The target here is the protein component of ribonuclease P from Sedimentisphaera; ribonuclease P is the enzyme that trims the leading end of precursor transfer RNAs. The binder is a small helical protein of 73 residues. Every structure and every binding effect described below is computed, not measured.

Target sequence: MDRAFFRNKHRIADNQRFREIIRNGRRECTSLVNVYAAPNGLEHSRLGVSVGKRFGKAFKRNRLKRLARESFRLNQNKLLVPCDVIILFSRRLSSPKADVMKIKQYQIGRCIEKAFDEFNTEFSRGK

Starting binder sequence: NNSSDVPKGTFEEMVNIAEEGVDIYEESGELKDFFEYIASKLTSKSDLEFAYILLKREGEEPELYRTVYLMIQ

Here is the predicted structure of the unmutated complex.
């Protein structure tokens, strides 16, 4: 059921795993997000999101988190192997000129798709 | 808001501390302010190592993550 999508099953809850992904995972820099990933050996992908204070007040940060979570939910099946995925936002979105409230879901989705294409090339090669 | 999808007090807190340190440095221009903030928040070597790795892979200014590296020593 979609209501359970972000329970422990779809979240990276282990600090050591999160650190391993940041340390050793593939990183794809896109226009809006920087995405880290590593294969997880599970039947589904998992997500971690973080948005720091540089991106504004809580309501702006919460909107960015929602955009990232929805983009992951809608695109996770495009990963050919299940991955643990971490999404951080590009620093340029912390600029006063960036209008975080006008960012649309599909814009984040395109960035995620590009990152996932690169991960698929990297993680699917050894077949 | 009880639908927390990212564990608080864990990696999100670590990322927030690292990014706040960068913001302090960007605002003051003083590396000393970055150092003092990070030292007040991150006391274990494993937390400092994570901050170093994160700052480096995110492409932050070398003096920032080099400072964190020296704090690990």
């Amino acid at each position: 059921m979609d209501r359970a999508f972000f329970r422990n099953k779809h979240r990276i809850a282990d600090n050591q795993r999160f650190r391993e992904i940041i340390r050793n995972g593939r990183r794809e820099c896109t226009s809006l997000v920087n995405v880290y990933a590593a294969p997880n050996g599970l039947e589904h992908s998992r997500l971690g999101v973080s948005v720091g204070k540089r991106f504004g007040k809580a309501f702006k940060r919460n909107r960015l988190k929602r955009l990232a979570r929805e983009s992951f939910r809608l695109n996770q099946n495009k990963l050919l192997v299940p991955c643990d995925v971490i999404i951080l936002f590009s620093r340029r979105l912390s600029s006063p000129k960036a209008d975080v409230m006008k960012i649309k879901q599909y814009q984040i989705g395109r960035c995620i798709e590009k990152a996932f294409d690169e991960f698929n090339t990297e993680f699917s090669r050894g077949k | 808001n009880n639908s927390s999808d990212v564990p608080k007090g864990t990696f999100e807190e670590m990322v927030n501390i690292a990014e706040e340190g960068v913001d302090i440095y960007e605002e003051s221009g003083e590396l000393k302010d970055f150092f003092e903030y990070i030292a007040s928040k991150l006391t274990s070597k494993s937390d400092l190592e994570f901050a170093y790795i994160l700052l480096k892979r995110e492409g932050e200014e070398p003096e920032l993550y080099r400072t964190v590296y020296l704090m690990i020593q």

In its modelled pose, the starting binder lies against a target surface rich in arginine, with some greasy patches between the charges. Two of its helices do most of the touching. On helix 1, Phe11 packs on the target's Phe18, Val15 on Ser50 and Glu20 on Lys53, while Asp23 and Glu26 form salt bridges with Arg54 and Arg91. On helix 3, Asp47 and Glu49 pair with the target's Arg19 and Arg23. Phe50, Ile53 and Leu54 cover Ile22 and its neighbours, and Arg57 and Glu58 reach towards Arg27 and Tyr36. In the loop after helix 3, Glu60 pairs with Arg91.

Each design below changes the parent, meaning the best design so far. If the prediction improves, the new design becomes the parent; otherwise the parent stays.

## Alanine at 49, methionine at 57

Could you say whether glutamate 49 to alanine, together with arginine 57 to methionine, is a favourable change for binding the target? No, it is predicted to be strongly unfavourable. Both residues sit on helix 3. In the parent, Glu49 forms a salt bridge with the target's Arg23, and the Arg57 side chain hydrogen-bonds to the backbone of Ile22, Arg23 and Gly25. Alanine and methionine can do neither, which may be why the model finds no reliable placement. The pair is tested together, so the blame cannot be divided.

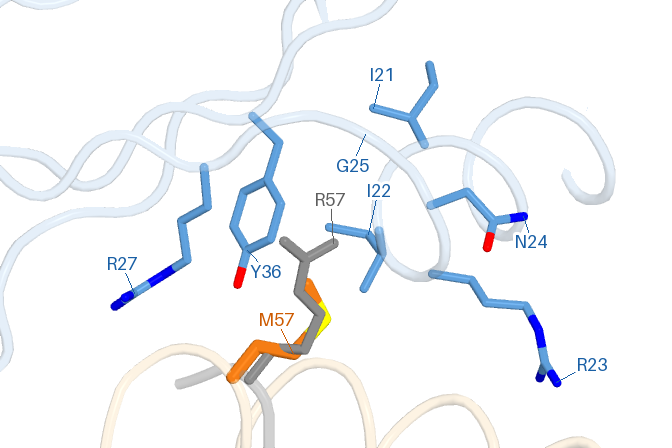
Arginine 57 to methionine, laid onto the earlier design's pose near target Ile22, Arg23, Gly25 and Tyr36, with the old side chain gray, the new one orange and the target's residues blue. Only one of the repeated predictions is pictured each time, with dashes for its possible hydrogen bonds; the text follows the consensus of the predictions, so the two can differ.

## Glutamine at 19, histidine at 52

Rate glutamate 19 to glutamine with tyrosine 52 to histidine: helps, hurts, or neutral? Helps, and by a large predicted margin. Position 19 is on helix 1, where the glutamate only grazes the target's Gly52, Arg54 and Phe55. Gln19 packs on Arg54, and its backbone hydrogen-bonds to the same residue. Position 52, on helix 3, has no lasting contact either way. Glu49 loses its salt bridge with Arg23, yet the design still comes out ahead. The closer fit at Arg54 may contribute, but the contacts do not account for so large a gain. Both substitutions carry forward into the new parent.

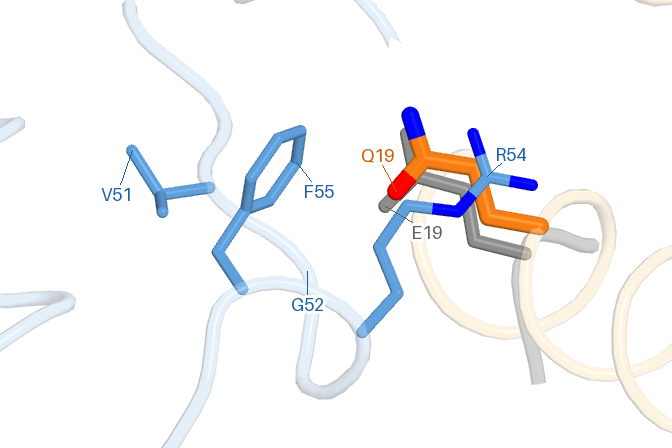
Glutamate 19 to glutamine, beside target Gly52, Arg54 and Phe55.

## Arginine at 20, asparagine at 58

Would glutamate 20 to arginine and glutamate 58 to asparagine make the binder better? Probably not; it looks far worse. Glu20, on helix 1, packs on the target's Lys53. Glu58, near the end of helix 3, forms a salt bridge with Arg27, hydrogen-bonds to Asn34 and Tyr36, and packs on Tyr36. The new design has no trustworthy pose, so its contacts cannot be read. A likely reason is charge: arginine faces a lysine, and asparagine cannot pair with Arg27. Which matters more is not separated.

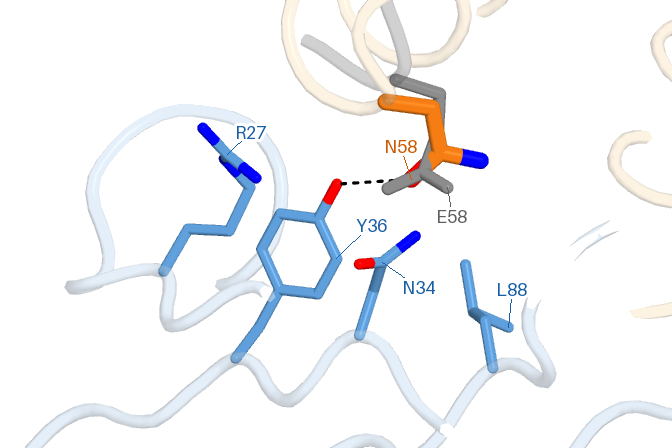
Glutamate 58 to asparagine, near target Arg27, Asn34, Tyr36 and Leu88.

## Arginine at 19 and at 26

Could you say whether glutamine 19 to arginine, with glutamate 26 to arginine, is a favourable change for binding the target? No, it is predicted to be unfavourable. Both positions are on helix 1. Arg19 still packs on the target's Arg54 and its side chain gains a hydrogen bond to the backbone of Phe89, but it brings like charge close to Arg54. Arg26 replaces a salt bridge with Arg91 by another like-charge encounter. The binder shifts, and Asn16 loses its hydrogen bond to the backbone of Lys53. Repulsion between arginines is a plausible cause, shared by the two substitutions.

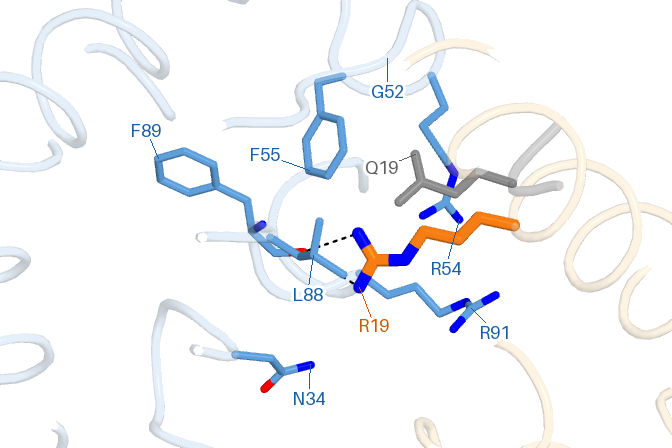
Glutamine 19 to arginine, near target Arg54, Phe89 and Arg91.

## Glycine at 20, aspartate at 58

Rate glutamate 20 to glycine with glutamate 58 to aspartate: helps, hurts, or neutral? Hurts, with a large predicted loss. Glycine has no side chain to pack on the target's Lys53. Aspartate keeps the negative charge that Glu58 offers Arg27, but on a shorter side chain, which may not reach as well. The model commits to no pose, so this remains a guess, and the two substitutions cannot be told apart.

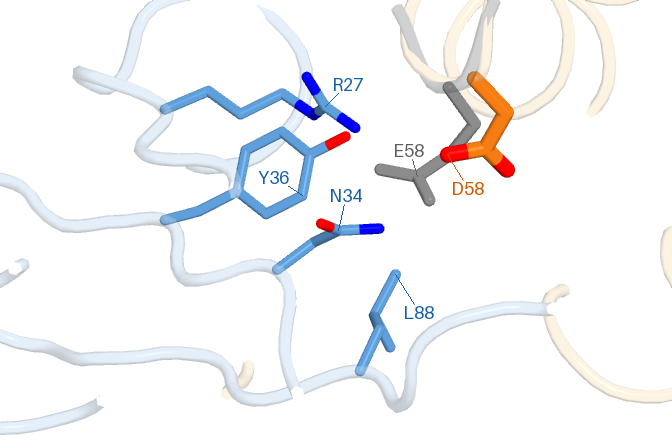
Glutamate 58 to aspartate, laid onto the earlier design's pose near target Arg27, Asn34, Tyr36 and Leu88.

## Aspartate at 20, glutamine at 58

Would glutamate 20 to aspartate and glutamate 58 to glutamine make the binder better? Probably not; it looks far worse. Here the charge is kept at position 20, on a shorter side chain, and removed at position 58, at nearly the same size. Glutamine can still hydrogen-bond, but it cannot form the parent's salt bridge with the target's Arg27. That loss may matter, though the prediction gives no dependable pose to check it against, and position 20 changes too.

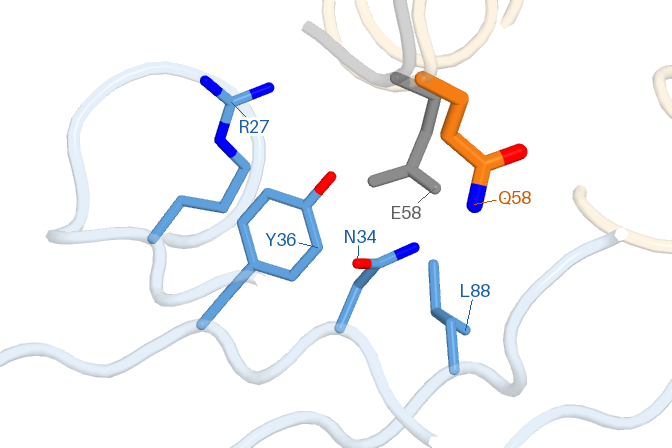
Glutamate 58 to glutamine, near target Arg27, Asn34, Tyr36 and Leu88.

## Aspartate at 3, glutamine at 58

Could you say whether serine 3 to aspartate, with glutamate 58 to glutamine, is a favourable change for binding the target? No, it is predicted to be highly unfavourable. Ser3, in the leading loop, has only a faint touch on the target's Arg69, and Asp3 has no stable contact. At position 58 the pose can be read: Gln58 keeps a hydrogen bond to Tyr36 but loses the one to Asn34, the packing on Tyr36 and the salt bridge with Arg27. Glu60 gains a salt bridge with Arg54, which does not make up the difference. The lost charge on helix 3 is the likelier cause, though not an isolated one.

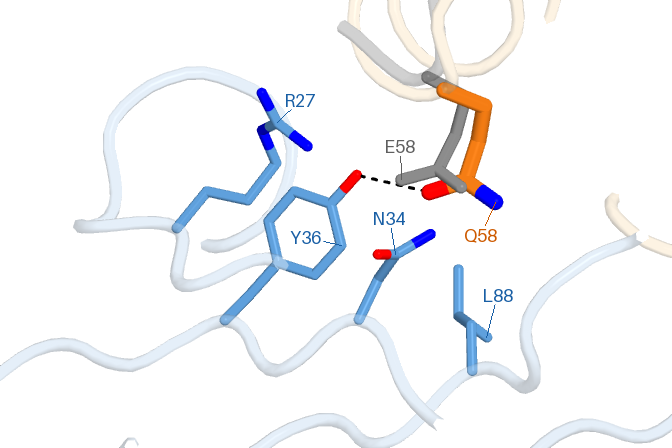
Glutamate 58 to glutamine, in the design that also changes serine 3, near target Arg27, Asn34, Tyr36 and Leu88.

## Glutamate at 50

Rate phenylalanine 50 to glutamate: helps, hurts, or neutral? Hurts, and the predicted loss is large. Phe50 sits on helix 3 and packs on the target's Arg19 and Ile22. Glutamate might seem welcome beside an arginine, but it is charged and would also face the greasy Ile22, a probable reason for the failure. No reliable pose emerges. This substitution is made alone, so the loss belongs to it.

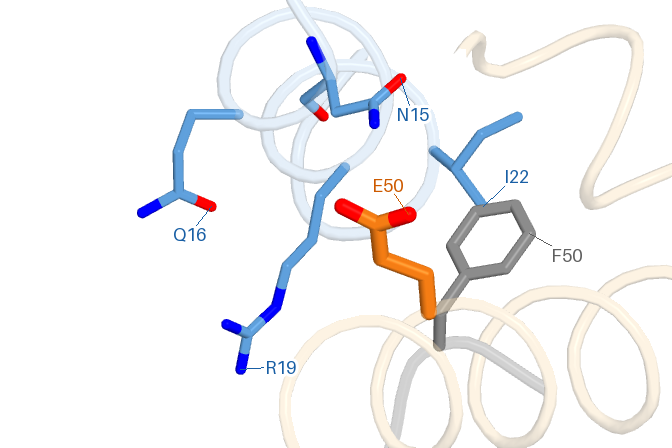
Phenylalanine 50 to glutamate, near target Asn15, Arg19 and Ile22.

## Glutamate at 23, leucine at 50

Would aspartate 23 to glutamate and phenylalanine 50 to leucine make the binder better? Probably not; it looks far worse. On helix 1, Glu23 still packs on the target's Arg54 but no longer forms the salt bridge that Asp23 makes, despite carrying the same charge. On helix 3, Leu50 packs on Arg19 and Ile22, just as the phenylalanine does. The lost salt bridge is the visible difference, while leucine's smaller, non-aromatic side chain may also cost something. The design does not separate them.

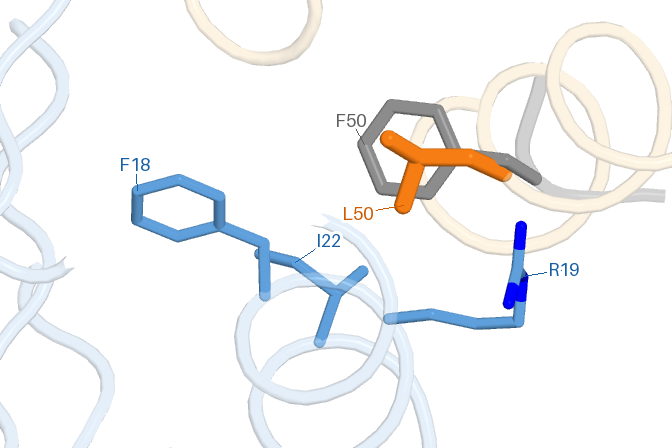
Phenylalanine 50 to leucine, near target Phe18, Arg19 and Ile22.

## Glutamine at 4, leucine at 19

Could you say whether serine 4 to glutamine, with glutamine 19 to leucine, is a favourable change for binding the target? No, it is predicted to be strongly unfavourable. Position 4, in the leading loop, has no steady contact before or after. Leu19 still packs on the target's Arg54, but the backbone hydrogen bond to that residue is gone. Glu60 now packs on Arg91 without rescuing the design. Leucine is a poor match for a charged neighbour, which may be part of the reason.

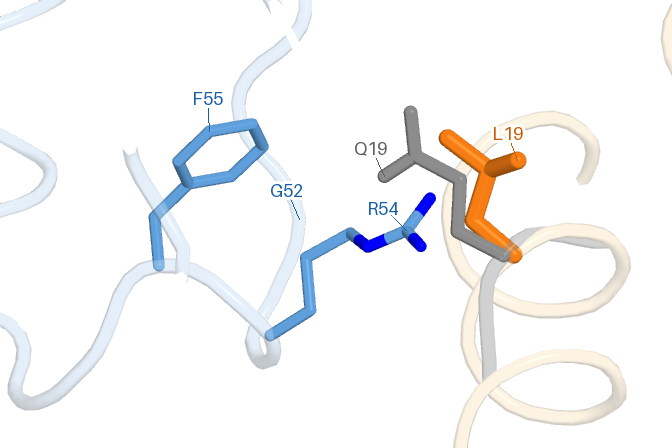
Glutamine 19 to leucine, in the design that also changes serine 4, near target Gly52, Arg54 and Phe55.

## Tryptophan at 58

Rate glutamate 58 to tryptophan: helps, hurts, or neutral? Hurts, with a large predicted loss. Tryptophan is big and aromatic, and might be imagined stacking on the target's Tyr36. But it carries no charge to pair with Arg27, and its bulk may not fit where glutamate does. The model cannot place the design with confidence. Nothing else changes, so the loss is due to this substitution.

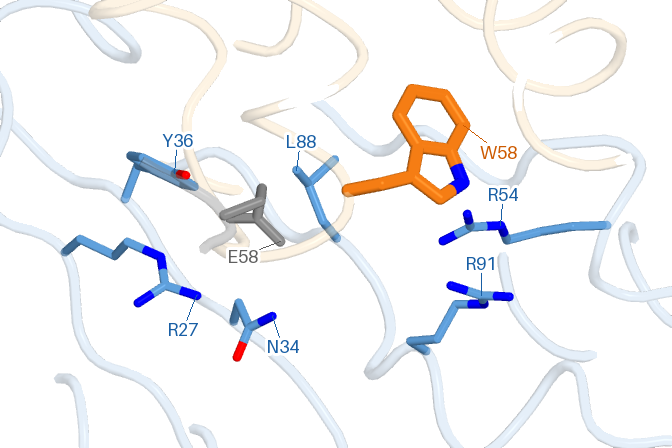
Glutamate 58 to tryptophan, laid onto the earlier design's pose near target Arg27, Asn34, Tyr36 and Leu88.

## Glycine at 12, lysine at 69

Would glutamate 12 to glycine and tyrosine 69 to lysine make the binder better? Probably, yes. Glu12, early in helix 1, packs on the target's Ser50 and hydrogen-bonds to it through its backbone; Gly12 makes only slight contact there. Position 69, on helix 4, has no steady contact with either residue. On contacts alone this looks like a loss, so they do not explain the predicted gain. Both substitutions carry forward, and this design is the new parent.

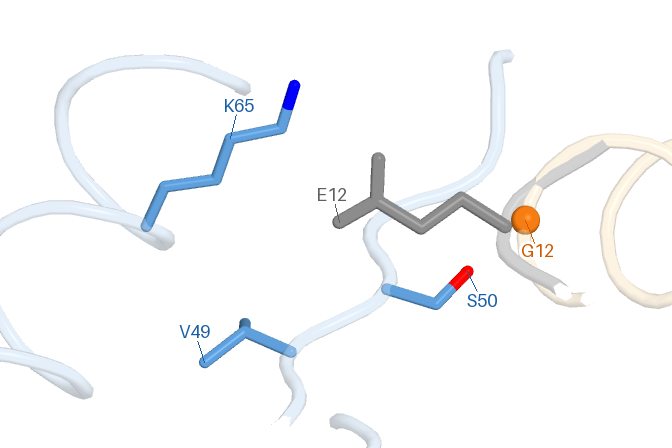
Glutamate 12 to glycine, near target Val49, Ser50 and Lys65.

## Leucine at 19, alone

Could you say whether glutamine 19 to leucine is a favourable change for binding the target? No, it is predicted to be very unfavourable. With no partner substitution, the loss belongs to leucine. Gln19 packs on the target's Arg54 and hydrogen-bonds to it through its backbone, and no sound pose survives the exchange. Leucine is similar in size but nonpolar, so polarity is the likely difference.

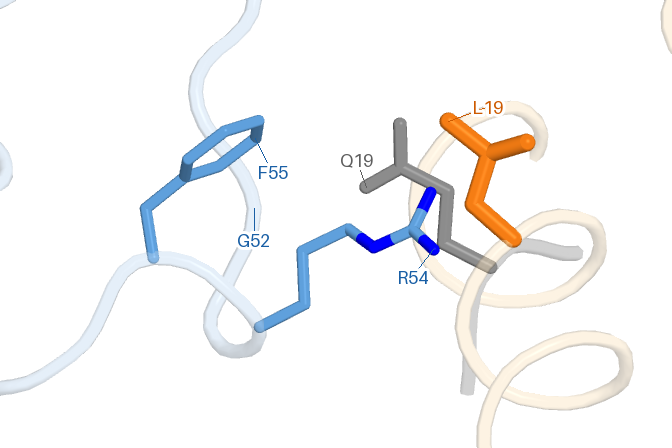
Glutamine 19 to leucine, made alone, near target Gly52, Arg54 and Phe55.

## Histidine at 9

Rate glycine 9 to histidine: helps, hurts, or neutral? Helps, according to the prediction. Position 9 lies in the loop before helix 1, and its backbone hydrogen-bonds to the target's Asn15 and Arg19 with either residue. Elsewhere the contacts thin out: Asn16 no longer packs on Gly52, nor Leu54 on Ile22, and Glu58 loses its salt bridge with Arg27, to which Arg57 now brings like charge. The contacts therefore leave the gain unexplained. The substitution is made alone, so it earns the credit and joins the parent.

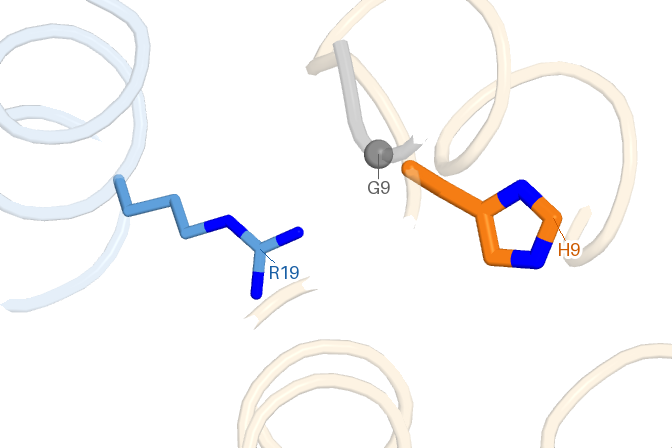
Glycine 9 to histidine, beside target Arg19.

## Lysine at 49, tryptophan at 57

Would glutamate 49 to lysine and arginine 57 to tryptophan make the binder better? Probably not; it looks far worse. Glu49 has no steady contact in this parent. Arg57 has many: its side chain hydrogen-bonds to the backbone of the target's Ile22, Arg23 and Gly25, and it packs on Tyr36. Tryptophan cannot replace that set of polar contacts, and lysine adds positive charge facing an arginine-rich surface. Either could contribute, and the model offers no firm pose to decide.

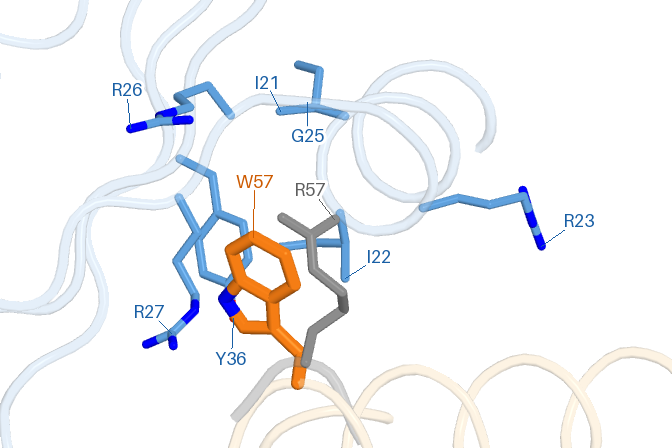
Arginine 57 to tryptophan, laid onto the earlier design's pose near target Ile22, Arg23, Gly25, Arg27 and Tyr36.

## Arginine at 26, valine at 49

Could you say whether glutamate 26 to arginine, with glutamate 49 to valine, is a favourable change for binding the target? Neutral: it is predicted to be neither favourable nor harmful. Arg26 still packs on the target's Arg91, but a salt bridge gives way to like charge. Val49, like Glu49, has no steady contact. Arg57 is no longer crowded by Arg27, which may offset some of the cost. The parent is kept.

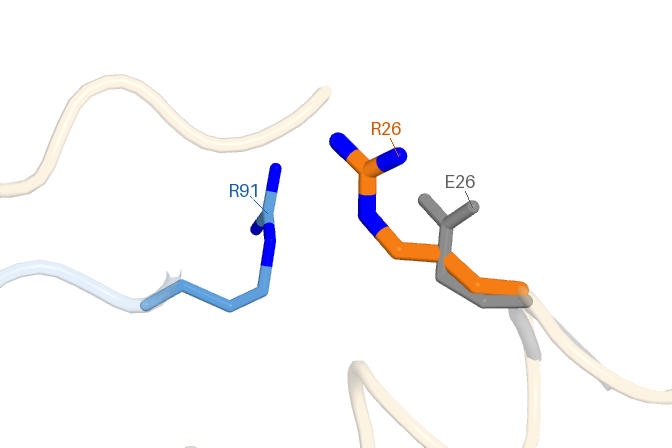
Glutamate 26 to arginine, beside target Arg91.

## Isoleucine at 11, serine at 19

Rate phenylalanine 11 to isoleucine with glutamine 19 to serine: helps, hurts, or neutral? Hurts, by a large predicted margin. Phe11, at the start of helix 1, packs on the target's Phe18, Ile22, Ser50, Ile86 and Leu88. Ile11 keeps the backbone hydrogen bond to Asn15 but packs only on Phe18 and Arg19. Ser19 still touches Arg54 without the backbone hydrogen bond, and Glu58 stops packing on Tyr36. Both new side chains are smaller, which probably leaves gaps; their shares are unknown.

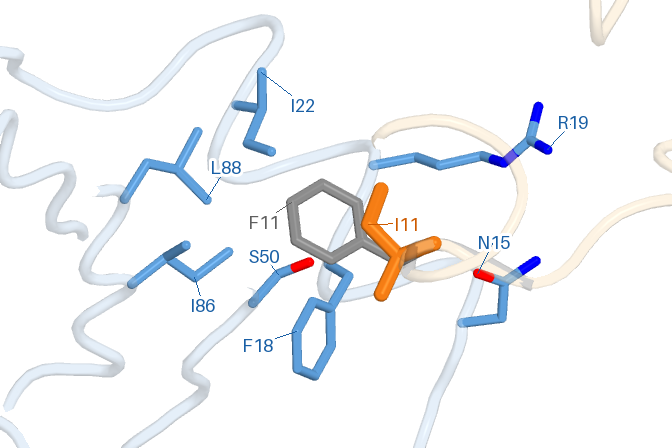
Phenylalanine 11 to isoleucine, near target Phe18, Ile22, Ser50, Ile86 and Leu88.

## Aspartate at 22

Would valine 22 to aspartate make the binder better? Probably not; it looks far worse. This is surprising, because Val22, on helix 1, only brushes the target's Arg54 and Arg91, while Asp22 forms salt bridges with both. Arg57 also loses its like-charge contact with Arg27. The interface contacts look better, so they do not explain the result. One possibility is that a charge is poorly tolerated where the binder had a nonpolar residue.

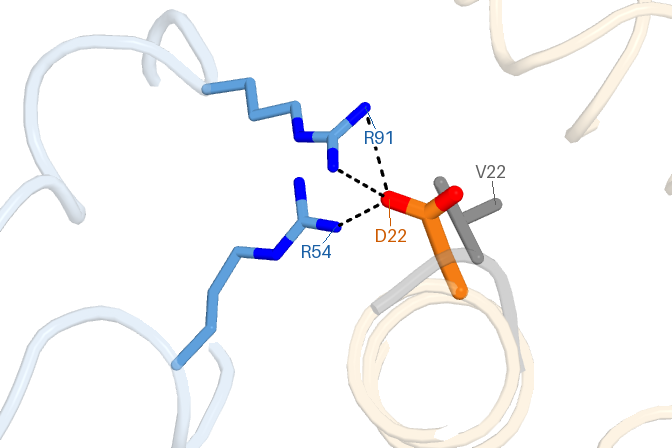
Valine 22 to aspartate, near target Arg54 and Arg91.

## Leucine at 19, tyrosine at 50

Could you say whether glutamine 19 to leucine, with phenylalanine 50 to tyrosine, is a favourable change for binding the target? No, it is predicted to be strongly unfavourable. Gln19 and its contacts with the target's Arg54 are replaced by a nonpolar residue, already a heavy predicted loss when made alone in an earlier parent. Tyr50 keeps the aromatic ring that packs on Arg19 and Ile22 but adds a polar group. No credible pose results, so the design says little about tyrosine itself.

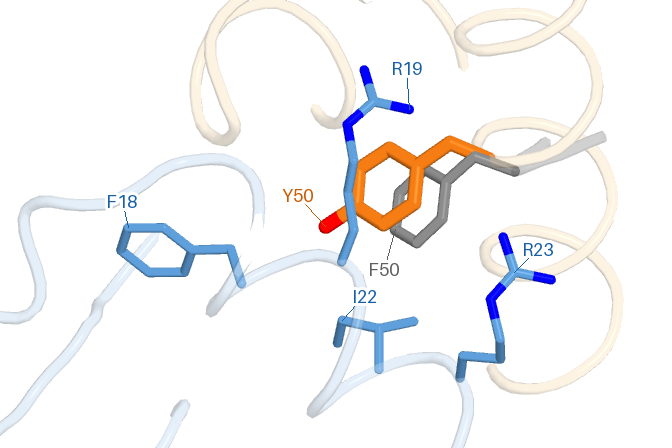
Phenylalanine 50 to tyrosine, near target Phe18, Arg19, Ile22 and Arg23.

## The design that stands

The best design overall is the one with histidine 9. It also carries glycine 12, glutamine 19, histidine 52 and lysine 69, and it is predicted to bind far better than the starting binder.

Final binder sequence: NNSSDVPKHTFGEMVNIAQEGVDIYEESGELKDFFEYIASKLTSKSDLEFAHILLKREGEEPELYRTVKLMIQ

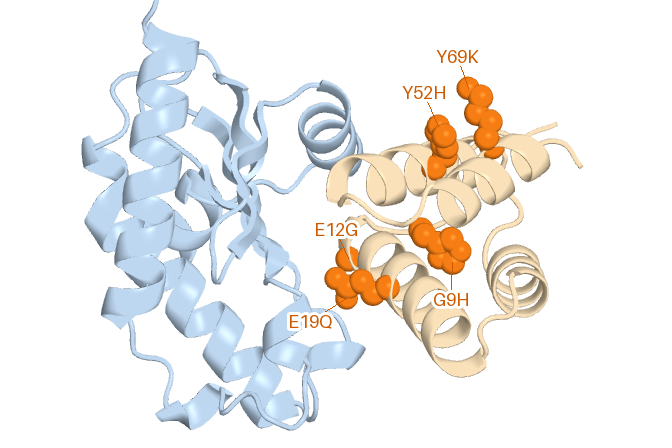
The whole final complex, with the target pale blue, the binder pale orange and the side chains that differ from the start as orange spheres.

## What this target wants from a binder

The predictions favour a binder that meets the target's arginines with well-placed polar and acidic groups, and its greasy patches with aromatic ones.

On helix 3, position 58 calls for glutamate. Asparagine, aspartate, glutamine and tryptophan all look far worse, though only tryptophan is tested alone. Position 57 favours arginine, whose side chain holds the target's backbone; methionine and tryptophan both fail, each alongside a change at 49. Position 50 favours phenylalanine. Glutamate clearly fails there, while the cases against leucine and tyrosine are clouded by partner substitutions.

On helix 1, position 19 favours glutamine, which is polar, uncharged and long enough to lie on Arg54. Leucine fails alone; arginine and serine fail in company. Phe11 fills a greasy pocket that isoleucine seems to fill less well, and Asp23 keeps a salt bridge that glutamate loses, but neither position is isolated. Position 22 should not become aspartate, even though it would reach two arginines.

Histidine at 9 is favoured on its own evidence. The gains at 12 and 69, and at 19 and 52, come as pairs, so their shares are unknown.

Avoid adding positive charge near Arg54. Near Arg91 the evidence is mixed: arginine at 26 looks harmful beside arginine 19 but neutral beside valine 49. Above all, do not simply count salt bridges: some designs gain them and look worse, and others lose them and look better.